The binder, an antibody Fv, covered a glycine-rich stretch of strands on a bacterial alanine--tRNA ligase, along with the neighboring helix and loops. This surface offered exposed backbone and methionine side chains, bordered by lysines and an arginine.

Target sequence: MLVLVAAIGDKVNVLVASKTKDVHAGNLVKELAPIVDGRGGGKPDMAMAGGSNQAKIQELLEAVAGKL

Starting antibody: VH: QVQLQESGPGLVKPSETLSLTCTVSGGSISSGGDLWGWIRQPPGKGLEWIGSIFSSGGTYYNPSLKSRVTISVDTSKNQFSLKMNSMTAADTAVYYCARDHDRDDPDDGYYYIGIFDYWGQGTLVTVSS VL: QSALTQPPSVSGAPGQRVAISCTGSSAKIGVVWAVHWYQQLPRTAPKLLIYGENKRPSGVPDRFSGSQSGTSASLVITGLQPEDEADYFCQSDDNFDFYAVFGTGTKVTVL

Modelled complex:
């Protein structure tokens, strides 16, 4: 599983890529997006989210670590 | 079934602020994780998304309008609102409120976003001196 | 805000097939996002017709179908009926900024 988090301009972007059946990328993005006041979606193997709350990037990263 | 209804003035003077309210019935504005959106259509022209809001207050705005638009939500009244400053004749349009819905599909496992599945009937706003 | 490109009009006789294209960049019609379609009958609000590229909501006739490939999507109406005379809009989101983007609209005329 790969999770990329970037602050671009005034936004937070998240990309999740997964090749395993244990992680649905779209489901993970739906859990993560609200942390940064965002929305997201996609496929089981690839999904994206975007949000506006850059102050919450560390909280998002901690939530990702809790899923590993 | 969710129903939406726009309310507000039909006439706005140039340079003044438009204020519209959308009342949601047949469902709660704060359930389901949906966004609530504003879309406009100048007479005889296409649709332009203005912005959408979560019931929690997080907003997305059309970047061409962002500097003069504020969307807000009042969950106690089951309503959300649009304010647009500095109105000009180019802002004359029918204004719609709509539910901005996300849906999964069990057949393909995809998570689809940004579906405007319920619309208000629209209200014409004319900008004229 | 950029729009998705649609033909301004298409026409067909009753019973015929018409197709409406919707094209944009990969940032608007991308790998992750699907195109949705709306029907707007004269003097009415838009109504969701197709979501998720090809899914029909309950109550939408099966003569309406959608498809998507690359940066292009298509709405097809088979067995064209007089009541199908309307404006049709595609819509998607920007992959990076999550802004809703509507197509330029297509008027369907039934001859």
């Amino acid at each position: 599983m790969l999770v990329l988090v970037a602050a671009i301009g005034d936004k937070v972007n998240v990309l999740v890529a997964s090749k395993t059946k244990d992680v649905h990328a779209g489901n993970l993005v739906k859990e993560l997006a609200p942390i940064v006041d965002g929305r997201g979606g996609g496929k089981p193997d690839m999904a994206m989210a975007g949000g506006s709350n850059q102050a919450k990037i560390q909280e998002l990263l901690e939530a990702v670590a809790g899923k590993l | 079934q969710v129903q939406l209804q726009e309310s507000g003035p039909g006439l706005v003077k140039p340079s003044e602020t438009l204020s519209l309210t959308c009342t949601v019935s047949g469902g709660s504005i704060s359930s389901g994780g949906d966004l609530w959106g504003w879309i406009r259509q100048p007479p005889g022209k296409g649709l332009e998304w203005i912005g959408s809001i979560f019931s929690s207050g997080g907003t997305y705005y059309n970047p061409s309008l962002k500097s003069r638009v504020t969307i807000s939500v009042d969950t106690s009244k089951n309503q959300f609102s649009l304010k647009m400053n500095s109105m000009t004749a180019a802002d004359t349009a029918v204004y719609y409120c709509a539910r901005d819905h996300d849906r999964d599909d069990p057949d393909d496992g995809y998570y689809y976003i940004g579906i405007f599945d319920y619309w208000g009937q629209g209200t014409l706003v004319t900008v004229s001196s | 805000q950029s729009a998705l490109t649609q033909p301004p009009s298409v026409s067909g006789a009753p019973g015929q097939r018409v197709a409406i294209s919707c094209t944009g960049s990969s940032a608007k019609i991308g790998v992750v996002w699907a195109v949705h379609w709306y029907q707007q009958l004269p003097r009415t609000a838009p109504k969701l017709l197709i979501y998720g590229e090809n899914k029909r909501p309950s109550g939408v006739p099966d003569r309406f179908s959608g498809s998507q490939s690359g940066t292009s999507a298509s709405l097809v109406i088979t067995g064209l009926q007089p009541e199908d005379e309307a404006d049709y809009f595609c819509q998607s989101d920007d992959n990076f900024d999550f802004y809703a983007v509507f197509g330029t609209g297509t008027k369907v005329t039934v001859l």

All structures and outcomes here came from computation, not experiment. Numbering runs sequentially along each chain, not by an antibody scheme. Antibody residues are marked heavy or light, and unmarked residues belong to the target.

## Variant 1

Heavy F54W + heavy Y110R + light Y99F changed three aromatic residues. Heavy F54 had rested on G38 and heavy Y110 on K43 and P44, while light Y99 had no stable contact. The variant ranked far lower than the starting design, which remained the baseline. It could not be placed reliably on the target, so no contacts were available to explain the drop.

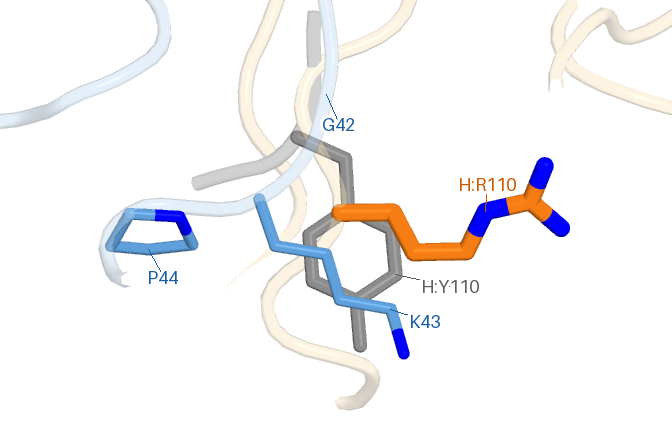
Heavy Y110R near G42, K43 and P44, with the old side chain gray, the new one orange and target residues blue. Throughout, dashed lines are the polar contacts of just the one model drawn; the text follows the consensus of the predictions, so the two can differ.

## Variant 2

Next came heavy Y111N + light V31L + light F96M. In CDR-H3, heavy Y111 had touched G26, K30 and G41 and paired backbones with G42. The light V31 backbone had hydrogen-bonded to K43, and light F96 had covered M48. By the model, this variant was more likely to bind, and it became the baseline.

Heavy N111 kept the tyrosine's contacts and added hydrogen bonds to the side chain and backbone of N27. Light L31 reached M46, the light M96 backbone bonded to N13, and heavy D104 gained a salt bridge to K30. A small amide plausibly suited the polar helix face, though its contribution was not isolated.

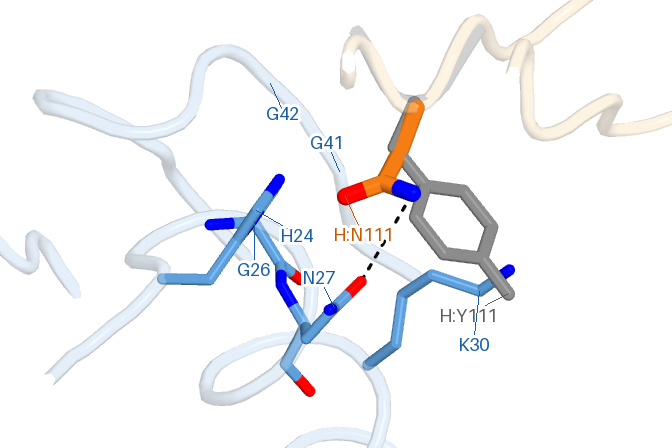
Heavy Y111N beside G26, N27, K30 and G42.

## Variant 3

Heavy L35W + heavy G109Y + heavy N111L altered, respectively, a contact with R39, a backbone hydrogen bond to H24 and the partner of N27. The combination was computed to be unfavorable and was dropped. The new rings reached P34 and P44, but leucine could not hydrogen-bond to N27, and salt bridges to D10 and K30 disappeared. These polar losses may have outweighed the added packing.

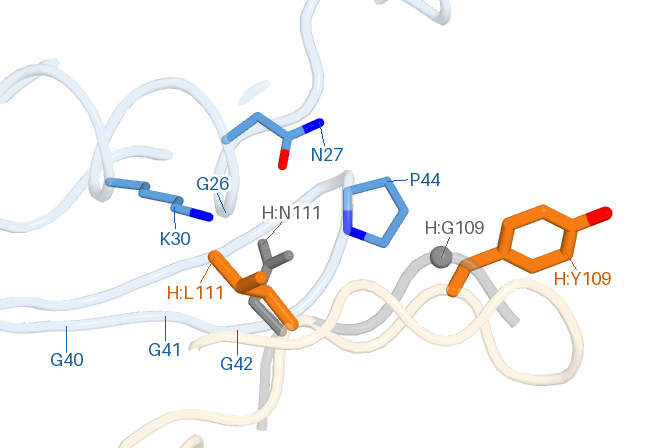
Heavy N111L and heavy G109Y with N27, K30 and P44.

## Variant 4

Before heavy D102W + heavy I113H + light F98V, the aspartate had formed a salt bridge with R39, the isoleucine had grazed R39 through G41, and the phenylalanine had lain across M48, A49 and G50. The variant ranked far below the baseline. Heavy W102 touched K30, R39 and G40, heavy H113 met G40, and light V98 reached only G50. Losing both a charge pair and strand coverage probably hurt.

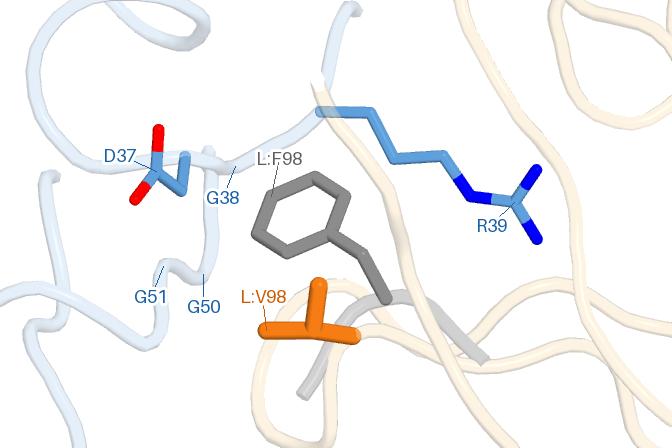
Light F98V near R39 and G50, with the old binder overlaid on the new pose.

## Variant 5

Heavy F54Y + heavy Y60A + heavy N111D changed the amide bonded to N27 and two CDR-H2 rings against R39. Heavy Y60 had also hydrogen-bonded to the R39 and G50 backbone. The model judged binding much less likely. Heavy Y54 shifted to P34, heavy A60 touched only G38, and heavy D111 kept just its backbone bond to G42. Hydrogen bonds lost on both helix and strands were a likely cause.

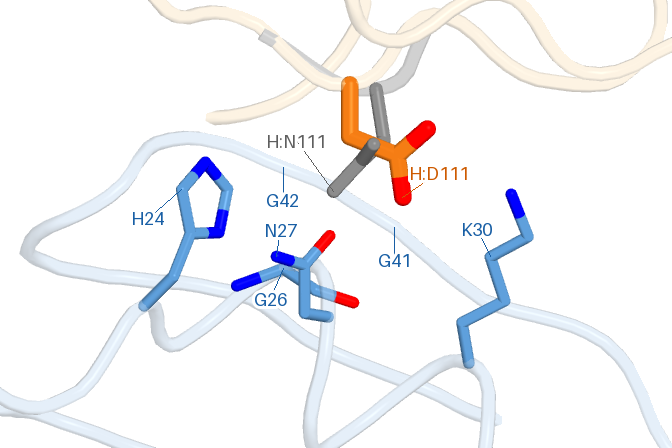
Heavy N111D with N27, K30 and G42.

## Variant 6

The single mutation heavy I113K replaced a side chain that only brushed R39, G40 and G41. It ranked lower than the baseline. The lysine lay against R39, bringing two positive charges together, so repulsion was the simplest explanation.

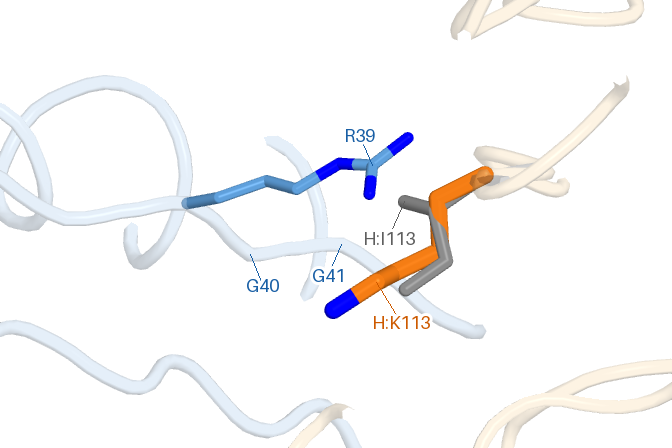
Heavy I113K beside R39, G40 and G41.

## Variant 7

Heavy L35Y + heavy N111Y + light F98M changed residues contacting R39, N27 and the M48 to G50 strand, respectively. The set was computed to be unfavorable. Heavy Y35 still met R39, but the restored heavy Y111 made no bonds to N27, and light M98 left M48 and A49 for R39. Either loss could have contributed.

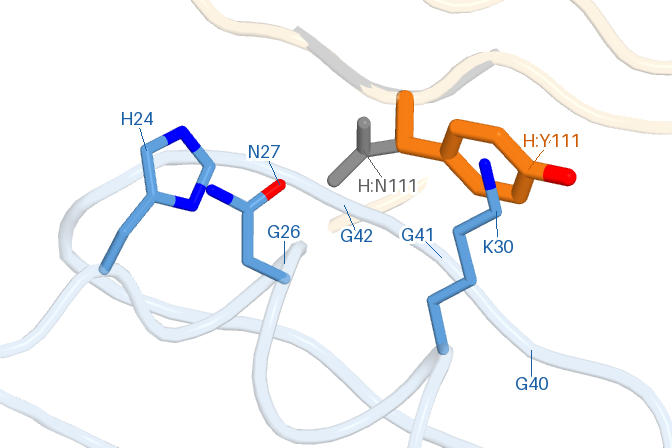
Heavy N111Y among G26, N27, K30 and G41.

## Variant 8

Heavy G58V added a side chain at a CDR-H2 position with no lasting target contact. The variant ranked higher and became the baseline. The valine settled against D37, while heavy Y60 traded its hydrogen bond to G50 for bonds to the D37 and S52 backbone. The gain belonged to this one mutation, perhaps through both direct packing and the shift of its neighbor.

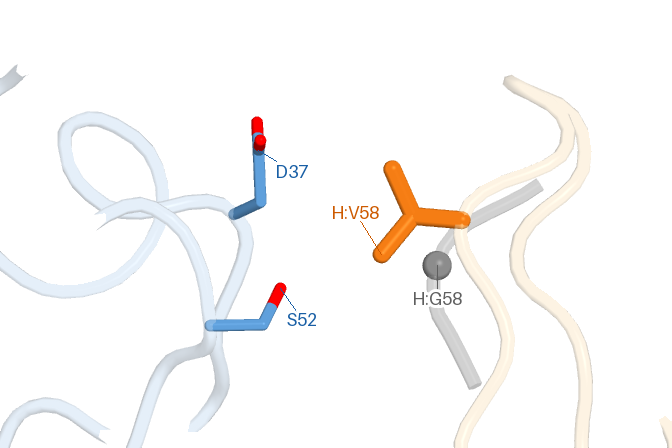
Heavy G58V with D37 and S52.

## Variant 9

Heavy Y110T shortened the CDR-H3 residue lying on K43 and P44. Binding became less likely, by the model. Threonine retained K43 but not P44, and the adjacent heavy N111 lost its bond to the N27 backbone. New polar contacts to G42 and R39 apparently did not compensate.

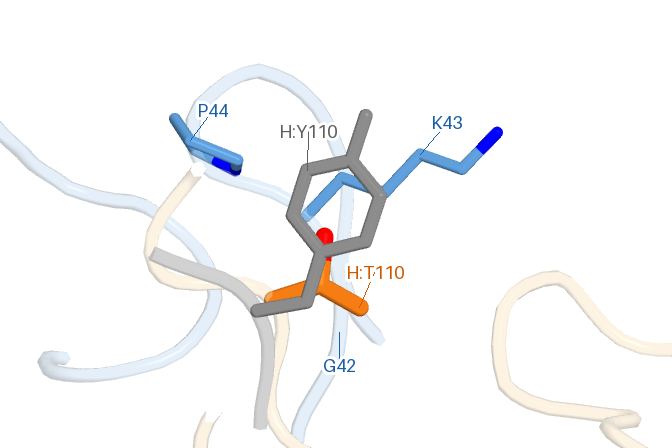
Heavy Y110T next to G42, K43 and P44.

## Variant 10

In heavy Y60E + heavy D100S + heavy G114Y, the tyrosine had bonded to the D37 and S52 backbone, the aspartate had paired with R39, and the glycine had scarcely reached R39. The result was computed to be strongly unfavorable. Heavy E60 and heavy Y114 both touched R39, but heavy S100 made no stable contact. The glutamate did not replace the lost salt bridge, which may explain part of the drop.

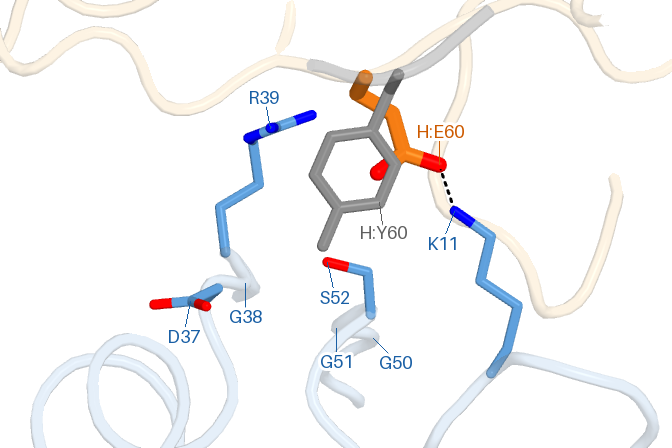
Heavy Y60E near D37, R39 and S52.

## Variant 11

Heavy L35Y + heavy Y60F + heavy D104Y replaced a leucine against R39, the tyrosine bonded to D37 and S52, and an aspartate paired with K30. This variant ranked higher, and all three mutations entered the baseline.

Heavy Y35 and heavy F60 both lay against R39, while heavy Y104 only skimmed H24 and N27. Heavy D102 now paired with K30 as well as R39. Aromatic rings often pack well against arginine, which may have offset the lost hydrogen bonds, but no mutation could be credited alone.

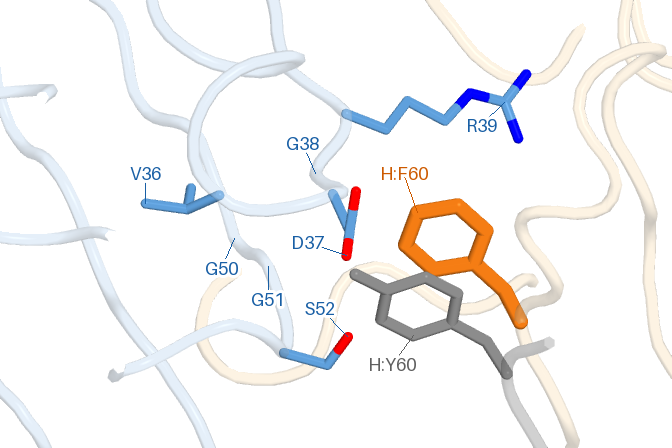
Heavy Y60F with D37, G38, R39 and S52.

## Variant 12

Light L31T + light M96F + light F98M changed a leucine on M46 and M48, a methionine whose backbone bonded to N13, and the ring spanning M48 to G50. The ranking barely moved, and the baseline stayed. The light T31 backbone bonded to K43, light F96 covered N13 and M48, and light M98 touched R39, A49 and G50. One ring may have taken over M48 as the other left.

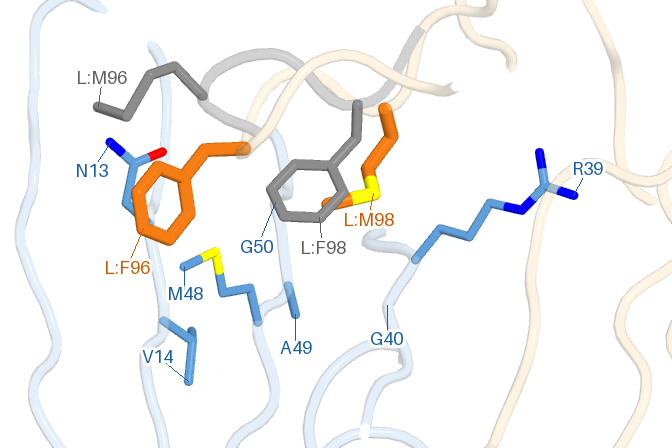
Light F98M and light M96F near N13, R39 and M48.

## Variant 13

Heavy Y110L replaced the ring that now rested on G42 and K43. By the model, the variant was far less likely to bind. Leucine still touched K43 but no longer G42, a small change in contacts that did not explain so large a drop.

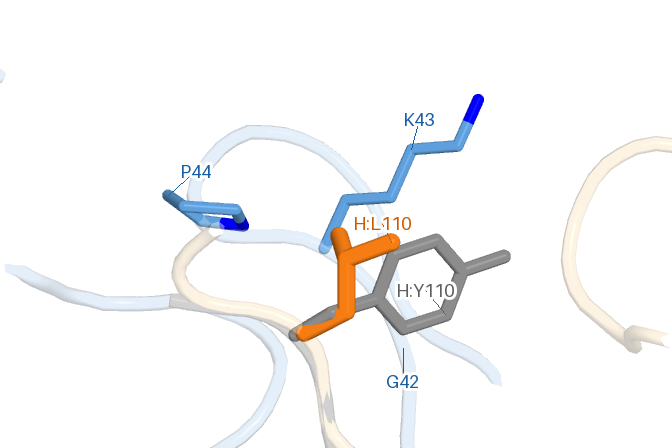
Heavy Y110L beside G42, K43 and P44.

## Variant 14

Heavy D102E lengthened the acid bridging K30 and R39. It was computed to be about neutral and was not kept. Glutamate preserved both salt bridges, suggesting that charge mattered more here than exact length.

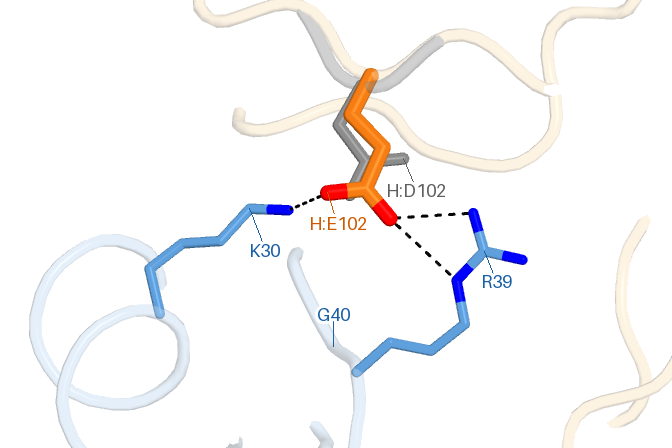
Heavy D102E with K30, R39 and G40.

## Variant 15

Heavy Y110N put an amide in place of the ring on G42 and K43. It ranked about level with the baseline, which was retained. Asparagine touched only K43, just as threonine and leucine had. A ring therefore seemed dispensable, but the contacts did not reveal why only asparagine was tolerated.

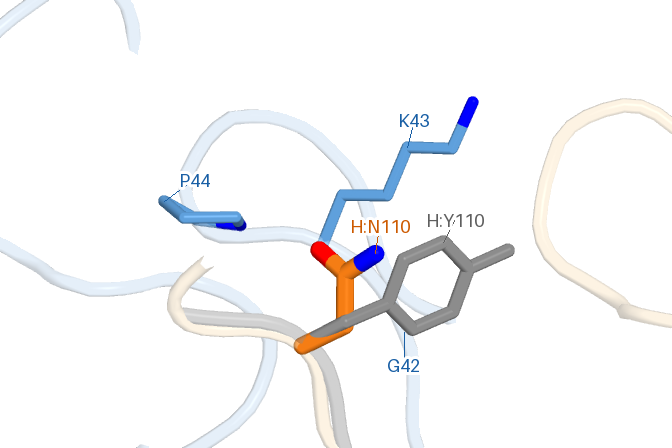
Heavy Y110N near G42, K43 and P44.

## Variant 16

Light K28R exchanged basic residues at a CDR-L1 position without a stable target contact. The model found binding about as likely as before, and the mutation was not carried forward. The arginine also failed to engage the target, probably explaining the indifference.

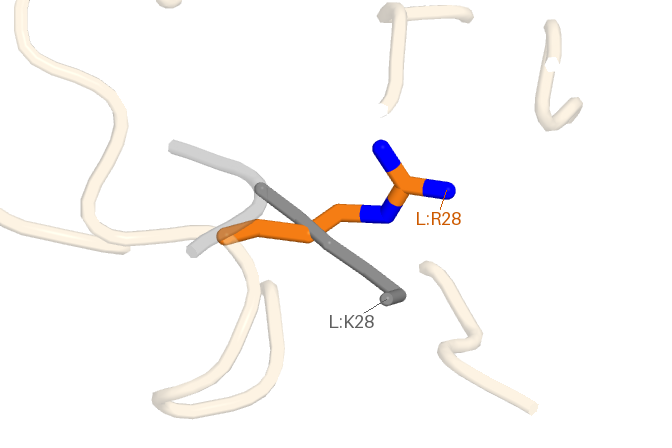
Light K28R, with no target residue close enough to draw.

## What the predictions favored

The best design was variant 11, which ranked far higher than the start. It carried heavy L35Y + G58V + Y60F + D104Y + Y111N and light V31L + F96M.

Final antibody: VH: QVQLQESGPGLVKPSETLSLTCTVSGGSISSGGDYWGWIRQPPGKGLEWIGSIFSSGVTFYNPSLKSRVTISVDTSKNQFSLKMNSMTAADTAVYYCARDHDRYDPDDGYNYIGIFDYWGQGTLVTVSS VL: QSALTQPPSVSGAPGQRVAISCTGSSAKIGLVWAVHWYQQLPRTAPKLLIYGENKRPSGVPDRFSGSQSGTSASLVITGLQPEDEADYFCQSDDNMDFYAVFGTGTKVTVL

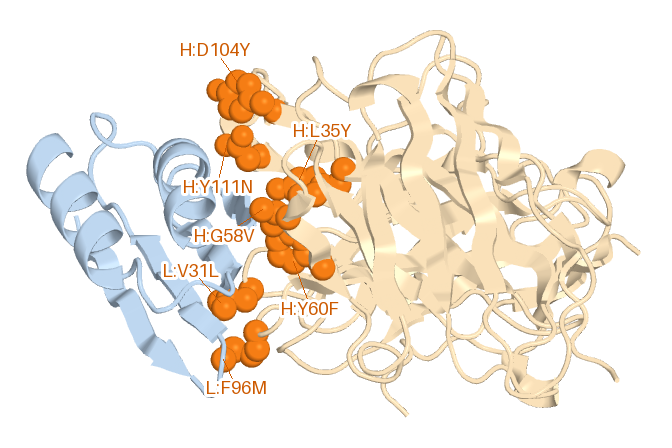
The final complex, with the target pale blue, the binder pale orange and side chains that differ from the start as orange spheres.

The predictions favored surrounding R39 with acids and rings. In the confidently modelled final interface, heavy D100 and heavy D102 supplied the charge, with the latter also reaching K30 and tolerating glutamate. Heavy Y35 and heavy F60 supplied the packing. A small hydrophobic side chain, heavy V58 against D37, was the only gain isolated by a single mutation.

At the helix, the favored designs had an amide at heavy 111, bonding to N27 while its backbone paired with G42. Every variant replacing it ranked lower, though always alongside other mutations. Around M46 and M48, they placed hydrophobic side chains at light 31, 32, 33 and 98, with some room for exchange.

The predictions argued against a positive charge beside R39 at heavy 113, and against threonine or leucine at heavy 110, where tyrosine or asparagine served. Combinations that removed an acid from R39, or swapped the ring at heavy 60 or light 98 for a small side chain, were also strongly disfavored.